Designing a minibinder against a MarR-type helix-turn-helix protein

The target was an HTH marR-type domain-containing protein from Eubacteriales, possibly a single domain of it: MAGERESVRRLMVAINRVDGIWYLLARKSGMKVNTISLLFALDDGKAHTQKQICEEWIIPRTTINTVVKECVELGYVELEQIDRSKEKLVRLTEKGMQYTQQVLELFYRSENEAMRRTLEIHSPDFIDSLTSYADFLQEEIKKKPQQEGINKK

The starting design was a 77-residue minibinder: MLLFQRMSNIEEEIAFGKPPEEAAALKRYFEGRADAALAVNFGESSAPPEEQARLLNLEVAERELREFVERYRAANS

Co-folded model of the target and the binder:
């Protein structure tokens, strides 16, 4: 039990360090953090729904609306209506792809080199371990007894 | 991308639609707070543990950002 608590603490610290490093990098780039996050989400060159982007990148729906609207205004992103659906697809424009490649080059170079050095001394199994931890944590949260929430009216 | 991304989201939502000078003031305030939080995050803070916990608390961060806007408006009405 004590070892599991310490392992969770160490994991939380590591996650927060990575989060803080990306914030610093985004701030040095002069770009808004949320714009960078959207560009990362769309960088596979495919169309995605806003729901998919929010779920995969843990971006609040109100935030994604604002960032997508701004990127459409700037000409980086376009929306495509899906026939028979209220969902819209979000995709980079050609201008957006060029901008994303320019902006994300440093991020990707840094990420790839950090990962290359990590893999010299660790197997990639840690990625699967983190995914499993997330899955198990989600399962444990779903097991909670019904709680009487107090909502103030 | 959890705490700092979420704090950035909150700052952007509060700044949305504000006059440019107010949004700029909020951004400067946010960046100062974020620097203190980063120091805690990297183990470089000498603040008392209670203050360190405050700096990493998302709900407190949102409240302080909204209070800054209120103070700014009162001072610049």
């Amino acid at each position: 039990m004590a070892g599991e608590r310490e392992s969770v603490r160490r994991l939380m610290v590591a996650i927060n360090r990575v989060d803080g490093i990306w914030y610093l990098l985004a701030r040095k780039s002069g770009m808004k953090v949320n714009t960078i996050s959207l560009l990362f989400a769309l960088d596979d060159g495919k169309a995605h729904t806003q729901k998919q982007i929010c779920e995969e990148w843990i971006i609040p729906r109100t935030t994604i609306n604002t960032v997508v609207k701004e990127c459409v205004e700037l000409g980086y992103v376009e929306l495509e209506q899906i026939d028979r659906s209220k969902e819209k697809l979000v995709r980079l424009t050609e201008k957006g792809m060029q901008y994303t490649q320019q902006v994300l080059e440093l991020f990707y170079r840094s990420e790839n080199e950090a990962m290359r050095r990590t893999l010299e001394i660790h197997s990639p199994d840690f990625i699967d371990s983190l995914t499993s931890y997330a899955d198990f944590l989600q399962e444990e949260i779903k097991k909670k007894p019904q709680q009487e929430g107090i909502n103030k009216k | 991308m959890l705490l700092f991304q979420r704090m950035s989201n909150i700052e952007e939502e509060i700044a949305f639609g504000k006059p440019p000078e107010e949004a700029a003031a909020l951004k400067r305030y946010f960046e100062g707070r974020a620097d203190a939080a980063l120091a805690v995050n990297f183990g470089e803070s000498s603040a008392p543990p209670e203050e360190q916990a405050r700096l990493l608390n998302l709900e407190v961060a949102e409240r302080e950002l909204r209070e800054f806007v209120e103070r700014y408006r009162a001072a610049n009405s």

The structures and binding effects described here are a prediction model's presumably sensible guesses, and none was measured.

The first mutant carried L38M, in the binder's second helix, and was a poorer predicted binder than the starting design. Methionine is longer and more flexible than leucine, but neither version had a reliable placement on the target, so contacts could not explain the difference. The starting design remained the parent, the best design so far and the base for the next mutant.

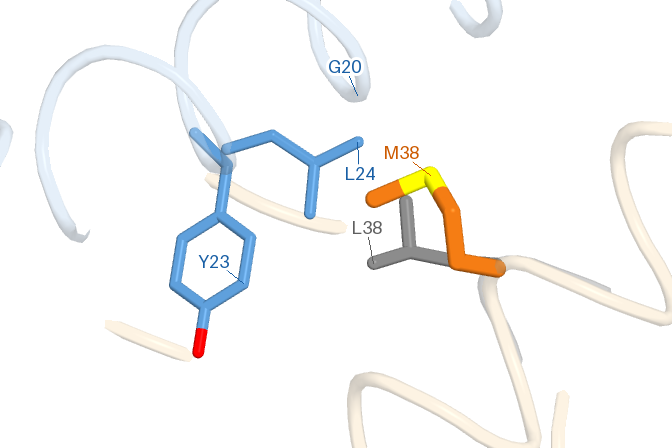
L38M near target Gly20, Tyr23 and Leu24, with the old side chain in gray, the new one in orange and target residues in blue. Here and below, any dashes link polar atoms that lie close in one sampled model; only those that persist from model to model count as bonds in the text.

N9H and E13Y, made together in the first helix, gave a poorer predicted binder. Both put rings in place of polar side chains. The binding mode stayed uncertain, and neither mutation could be blamed individually.

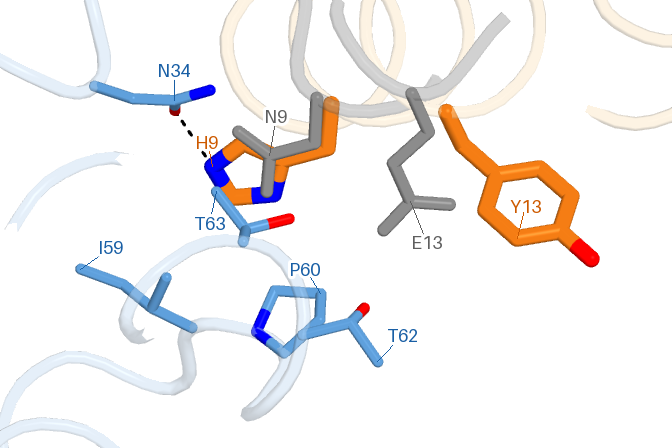
N9H and E13Y with target Asn34, Ile59, Pro60, Thr62 and Thr63.

With L3Q, at the start of the first helix, the design was a poorer predicted binder. An amide replaced a hydrophobic side chain, again with no trustworthy complex to interpret.

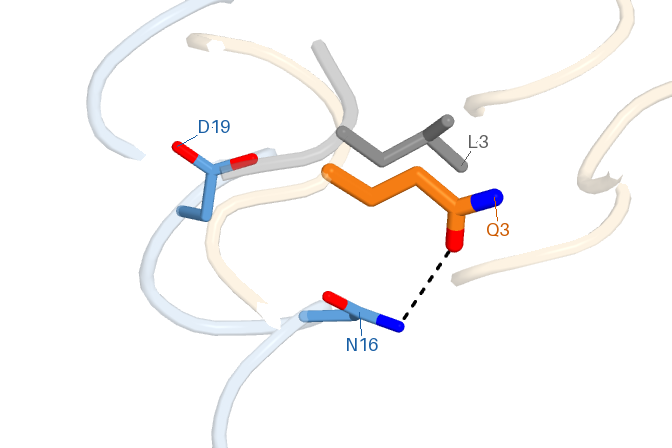
L3Q with target Asn16 and Asp19.

A34Y, in the second helix, made for a poorer predicted binder. Tyrosine needs much more room than alanine, but without a settled position on the target, crowding was only a guess.

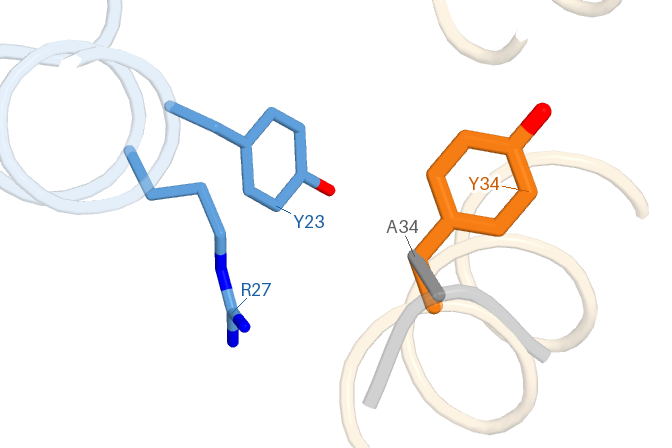
A34Y with target Tyr23 and Arg27.

The L2N mutant, altered in the N-terminal loop, was a poorer predicted binder. It traded a greasy side chain for a polar one and, like the parent, could not be placed with confidence.

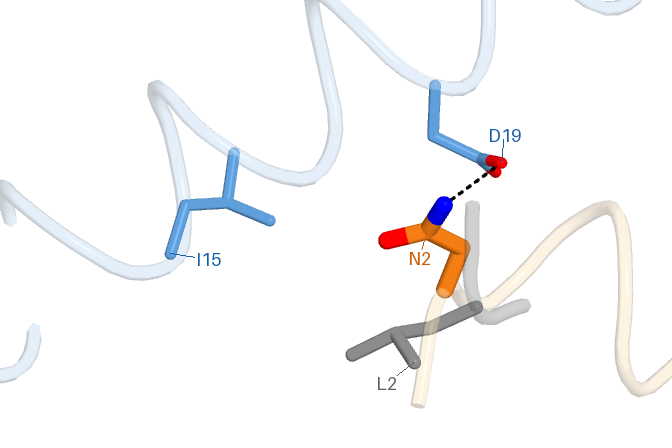
L2N with target Ile15 and Asp19.

L2F in that loop, together with N41I in the second helix, produced a far better predicted binder. The model now found a definite binding mode. The binder's Phe2 lay against target Asp19 and Ile58, while its Ile41 packed against target Asn16 and Arg17 and hydrogen-bonded to Arg17 through its backbone. Both mutations added nonpolar surface, which can cover the carbon portions of even polar side chains, though this mutant alone could not divide the credit. It became the parent.

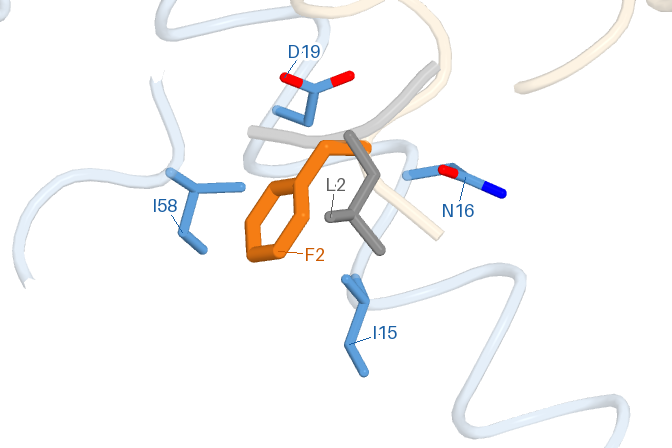
L2F with target Ile15, Asn16, Asp19 and Ile58.

M1D, at the binder's N-terminus, left it a comparable predicted binder. Met1 had only grazed target Ile15 and Asn16, and the aspartate grazed Met12 and Asn16. The binder also lost the contact of Phe2 with target Ile58 and a hydrogen bond from Glu12 to the backbone of target Val33, at no evident cost. Such a loosely engaged position probably mattered little, and the mutation was not kept.

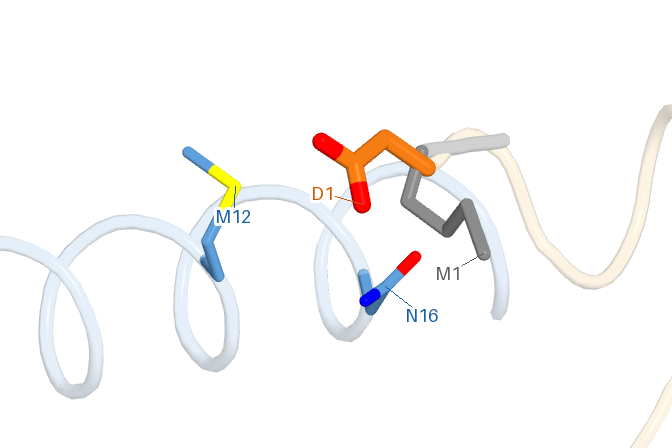
M1D with target Met12 and Asn16.

F2L restored the original loop residue and gave an equally good predicted binder, or nearly so. Leucine still rested on target Asp19 but no longer reached Ile58. This mutant differed from the starting design only by N41I, so Ile41 appeared to account for most of the earlier gain. The parent kept Phe2.

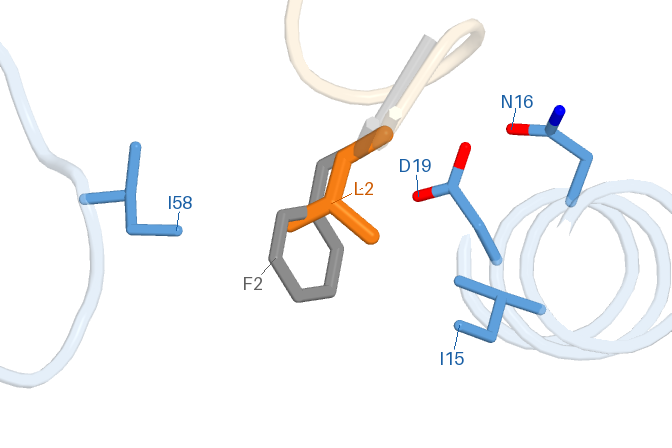
F2L with target Ile15, Asn16, Asp19 and Ile58.

Combining A34V and L38F in the second helix yielded a far poorer predicted binder. The binder's Val34 touched target Tyr23, as the alanine had. Its Leu38 had nestled against target Gly20, Tyr23 and Leu24, whereas the phenylalanine lost Tyr23. In the first helix, the binder's Ser8 and Glu12 both lost contact with target Val33. The added bulk may have shifted the whole binder, but either mutation could have been responsible.

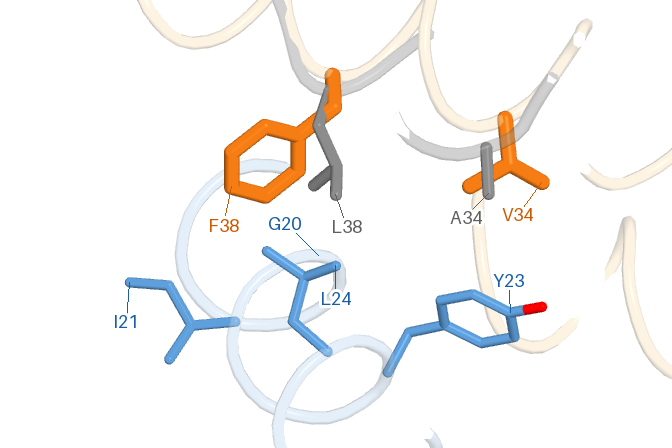
L38F and A34V with target Gly20, Ile21, Tyr23 and Leu24.

The N9W mutant, changed in the first helix, was neither a better nor a poorer predicted binder. Asn9 had hydrogen-bonded to target Asn34 and touched Pro60. Tryptophan spread across target Val33, Asn34, Ser37, Ile58, Ile59, Pro60 and Thr63, and hydrogen-bonded to Ser37. The binder's Glu12 and Phe16 picked up target Val33 and Glu70 respectively, while its Phe2 let go of Ile58. The extra packing may merely have made up for what was lost, including the bond to Asn34. Asn9 stayed.

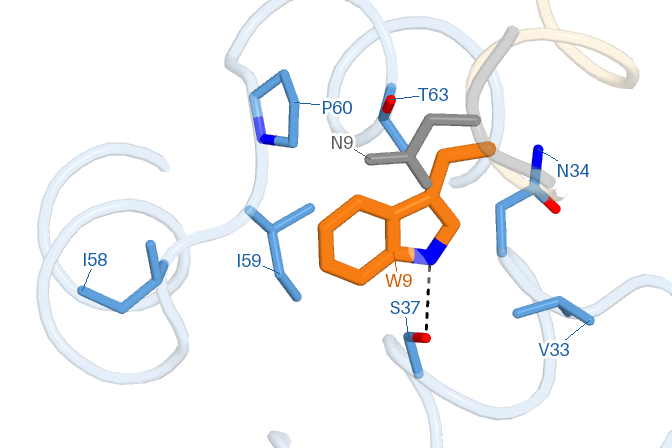
N9W with target Val33, Asn34, Ser37, Ile58, Ile59, Pro60 and Thr63.

L38F on its own made a far poorer predicted binder. Where leucine had fitted against target Gly20, Tyr23 and Leu24, there was now no dependable binding mode at all. Glycine lets a partner helix come very close, and a rigid ring was probably the wrong shape for that space. This mutation was enough to explain the result with A34V and L38F together, leaving the valine's own effect unknown.

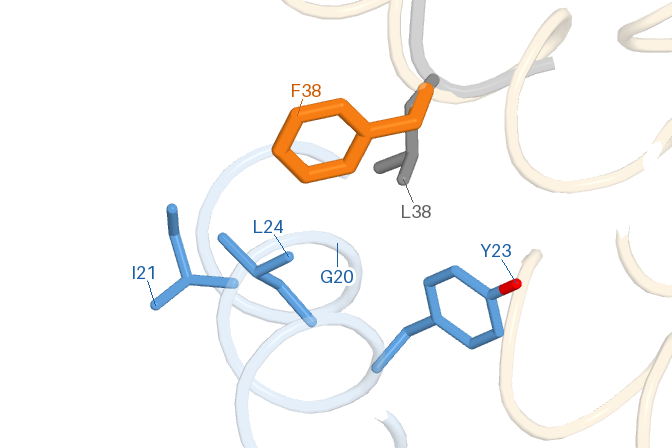
L38F with target Gly20, Ile21, Tyr23 and Leu24.

Putting F2E in the N-terminal loop gave a poorer predicted binder. Phenylalanine had packed against target Asp19 and Ile58, but glutamate only brushed them. Losing hydrophobic contact and bringing a negative charge near Asp19 were both plausible costs.

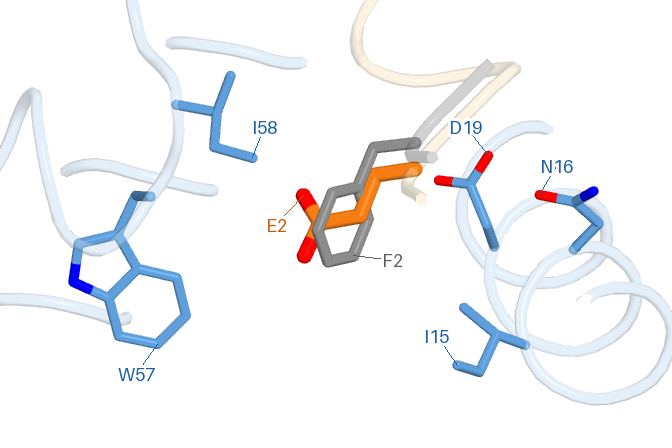
F2E with target Ile15, Asn16, Asp19, Trp57 and Ile58.

With S8N, in the first helix, the design was a better predicted binder. The contacts did not reveal why. Asparagine leaned on target Val33 just as serine had, while the binder's Glu12 lost its hydrogen bond to the Val33 backbone and its Leu38 lost touch with target Leu24. This mutant became the parent.

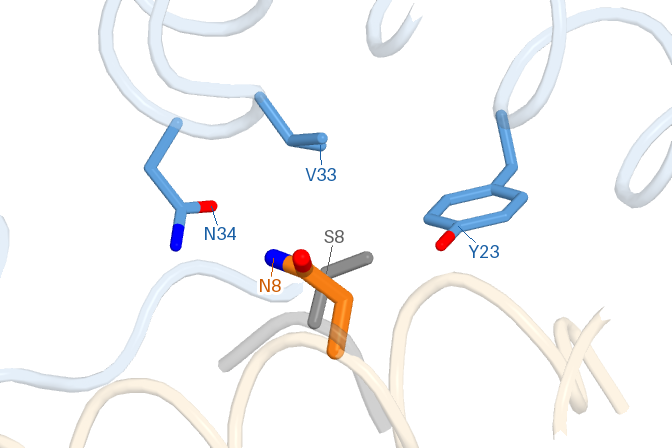
S8N with target Tyr23, Val33 and Asn34.

Q5K, also in the first helix, resulted in a better predicted binder. Gln5 had hydrogen-bonded to the backbone of target Trp57 and, through its own backbone, to target Asp19. Lysine kept both bonds, added others to target Asn34 and the Ile58 backbone, and packed against Val33 and Ile58. The binder's Leu38 also regained target Leu24. Lysine likely suited this spot because its long carbon chain could lie along hydrophobic residues while its amino group donated hydrogen bonds to nearby oxygens. Lys5 joined the parent.

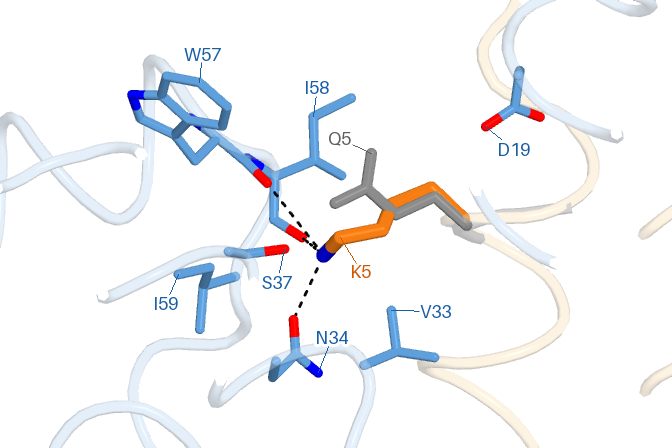
Q5K with target Asp19, Val33, Asn34, Ser37, Trp57, Ile58 and Ile59.

The N9D mutant was a poorer predicted binder. In this parent, Asn9 hydrogen-bonded to the backbone of target Ile58 as well as to Asn34, and touched Pro60. Aspartate kept Asn34 and Pro60 but lost the backbone bond. The binder's Lys5 lost its bond to target Trp57, and both Lys5 and Arg6 stopped packing on Ile58, although Glu12 recovered its bond to target Val33. Unlike asparagine or tryptophan, a charged aspartate side chain cannot donate a hydrogen bond, which may have made it an awkward neighbor for backbone oxygens. The mutation was dropped.

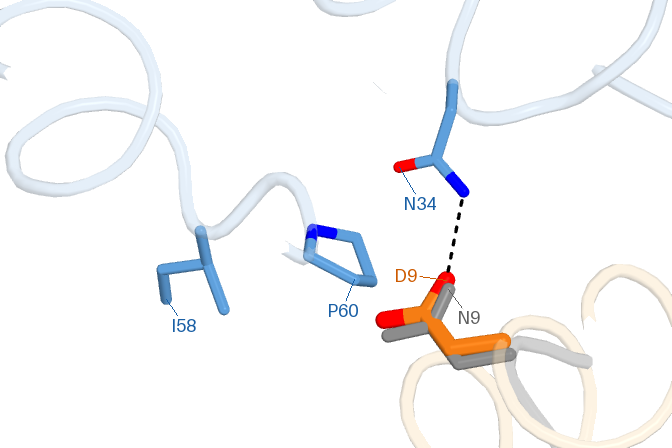
N9D with target Asn34, Ile58 and Pro60.

F2T turned the parent into a far poorer predicted binder. The binder's Phe2 had by now been covering target Ile15, Asp19 and Ile58, with its backbone hydrogen-bonded to Asn16. Threonine touched and hydrogen-bonded to Asp19 alone, and the binder's Arg6 also came away from target Ile58. Taken with the leucine, asparagine and glutamate results, this suggested that position 2 needed a sizable hydrophobic side chain, for which a new hydrogen bond was no substitute.

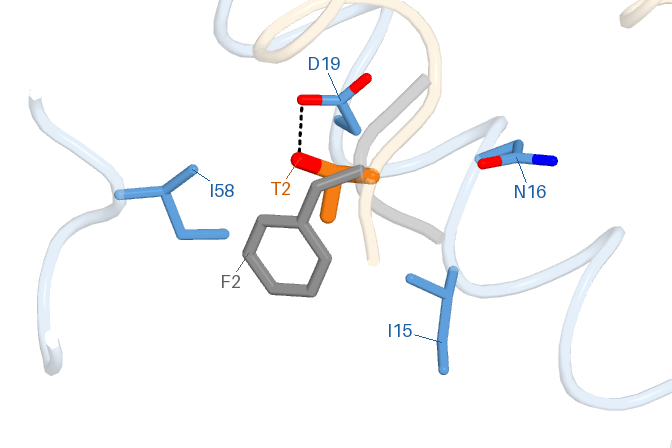
F2T with target Ile15, Asn16, Asp19 and Ile58.

F16N, in the loop after the first helix, gave about as good a predicted binder as the parent. Phe16 had only skimmed target Thr66, and asparagine made no lasting contact. The position seemed to lie at the edge of the interface, and the mutation was not adopted.

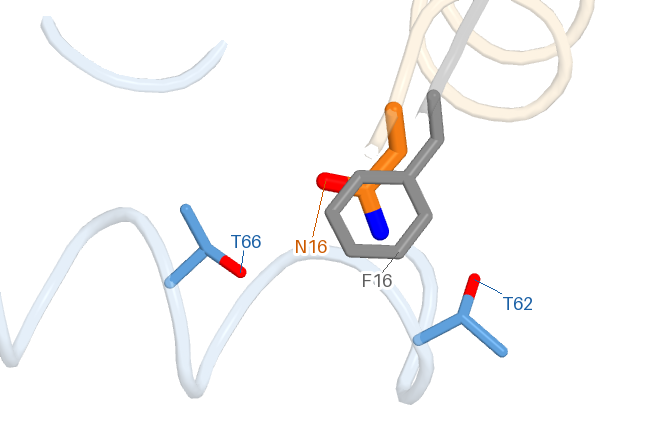
F16N with target Thr62 and Thr66.

The best design overall carried L2F, Q5K, S8N and N41I. It was a far better predicted binder than the starting design, with a confidently modelled interface: MFLFKRMNNIEEEIAFGKPPEEAAALKRYFEGRADAALAVIFGESSAPPEEQARLLNLEVAERELREFVERYRAANS

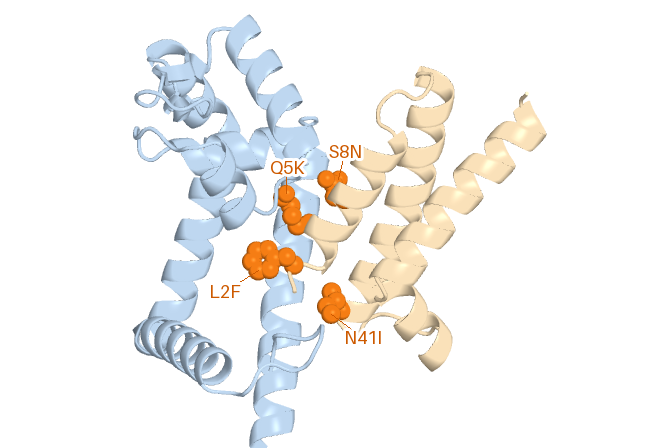
The final complex, with the target in pale blue, the binder in pale orange and the side chains that differ from the start as orange spheres.

For this target, the predictions favored a binder whose second helix lay along the target helix running from Asn16 to Arg27. Isoleucine at binder position 41, against target Asn16 and Arg17, was tied to the largest gain, and leucine was preferred at position 38, beside target Gly20 and Leu24. Around them, the binder's Phe30 and Ala34 met target Tyr23, Phe42 met Arg17 and Ile21, and Asp35 formed a salt bridge with Arg27, though none of these was tested alone in a confidently placed design.

At the binder's N-terminal end, the predictions favored phenylalanine or leucine at position 2, by target Asp19, and lysine at position 5, reaching target Asn34 and the backbone of Trp57 and Ile58. Asparagine was favored at position 8, for unclear reasons, and served well at position 9, where tryptophan did no better despite its larger footprint. Positions 1 and 16 tolerated the polar replacements tried. The changes to avoid were phenylalanine at 38, polar or acidic side chains at 2, and aspartate at 9.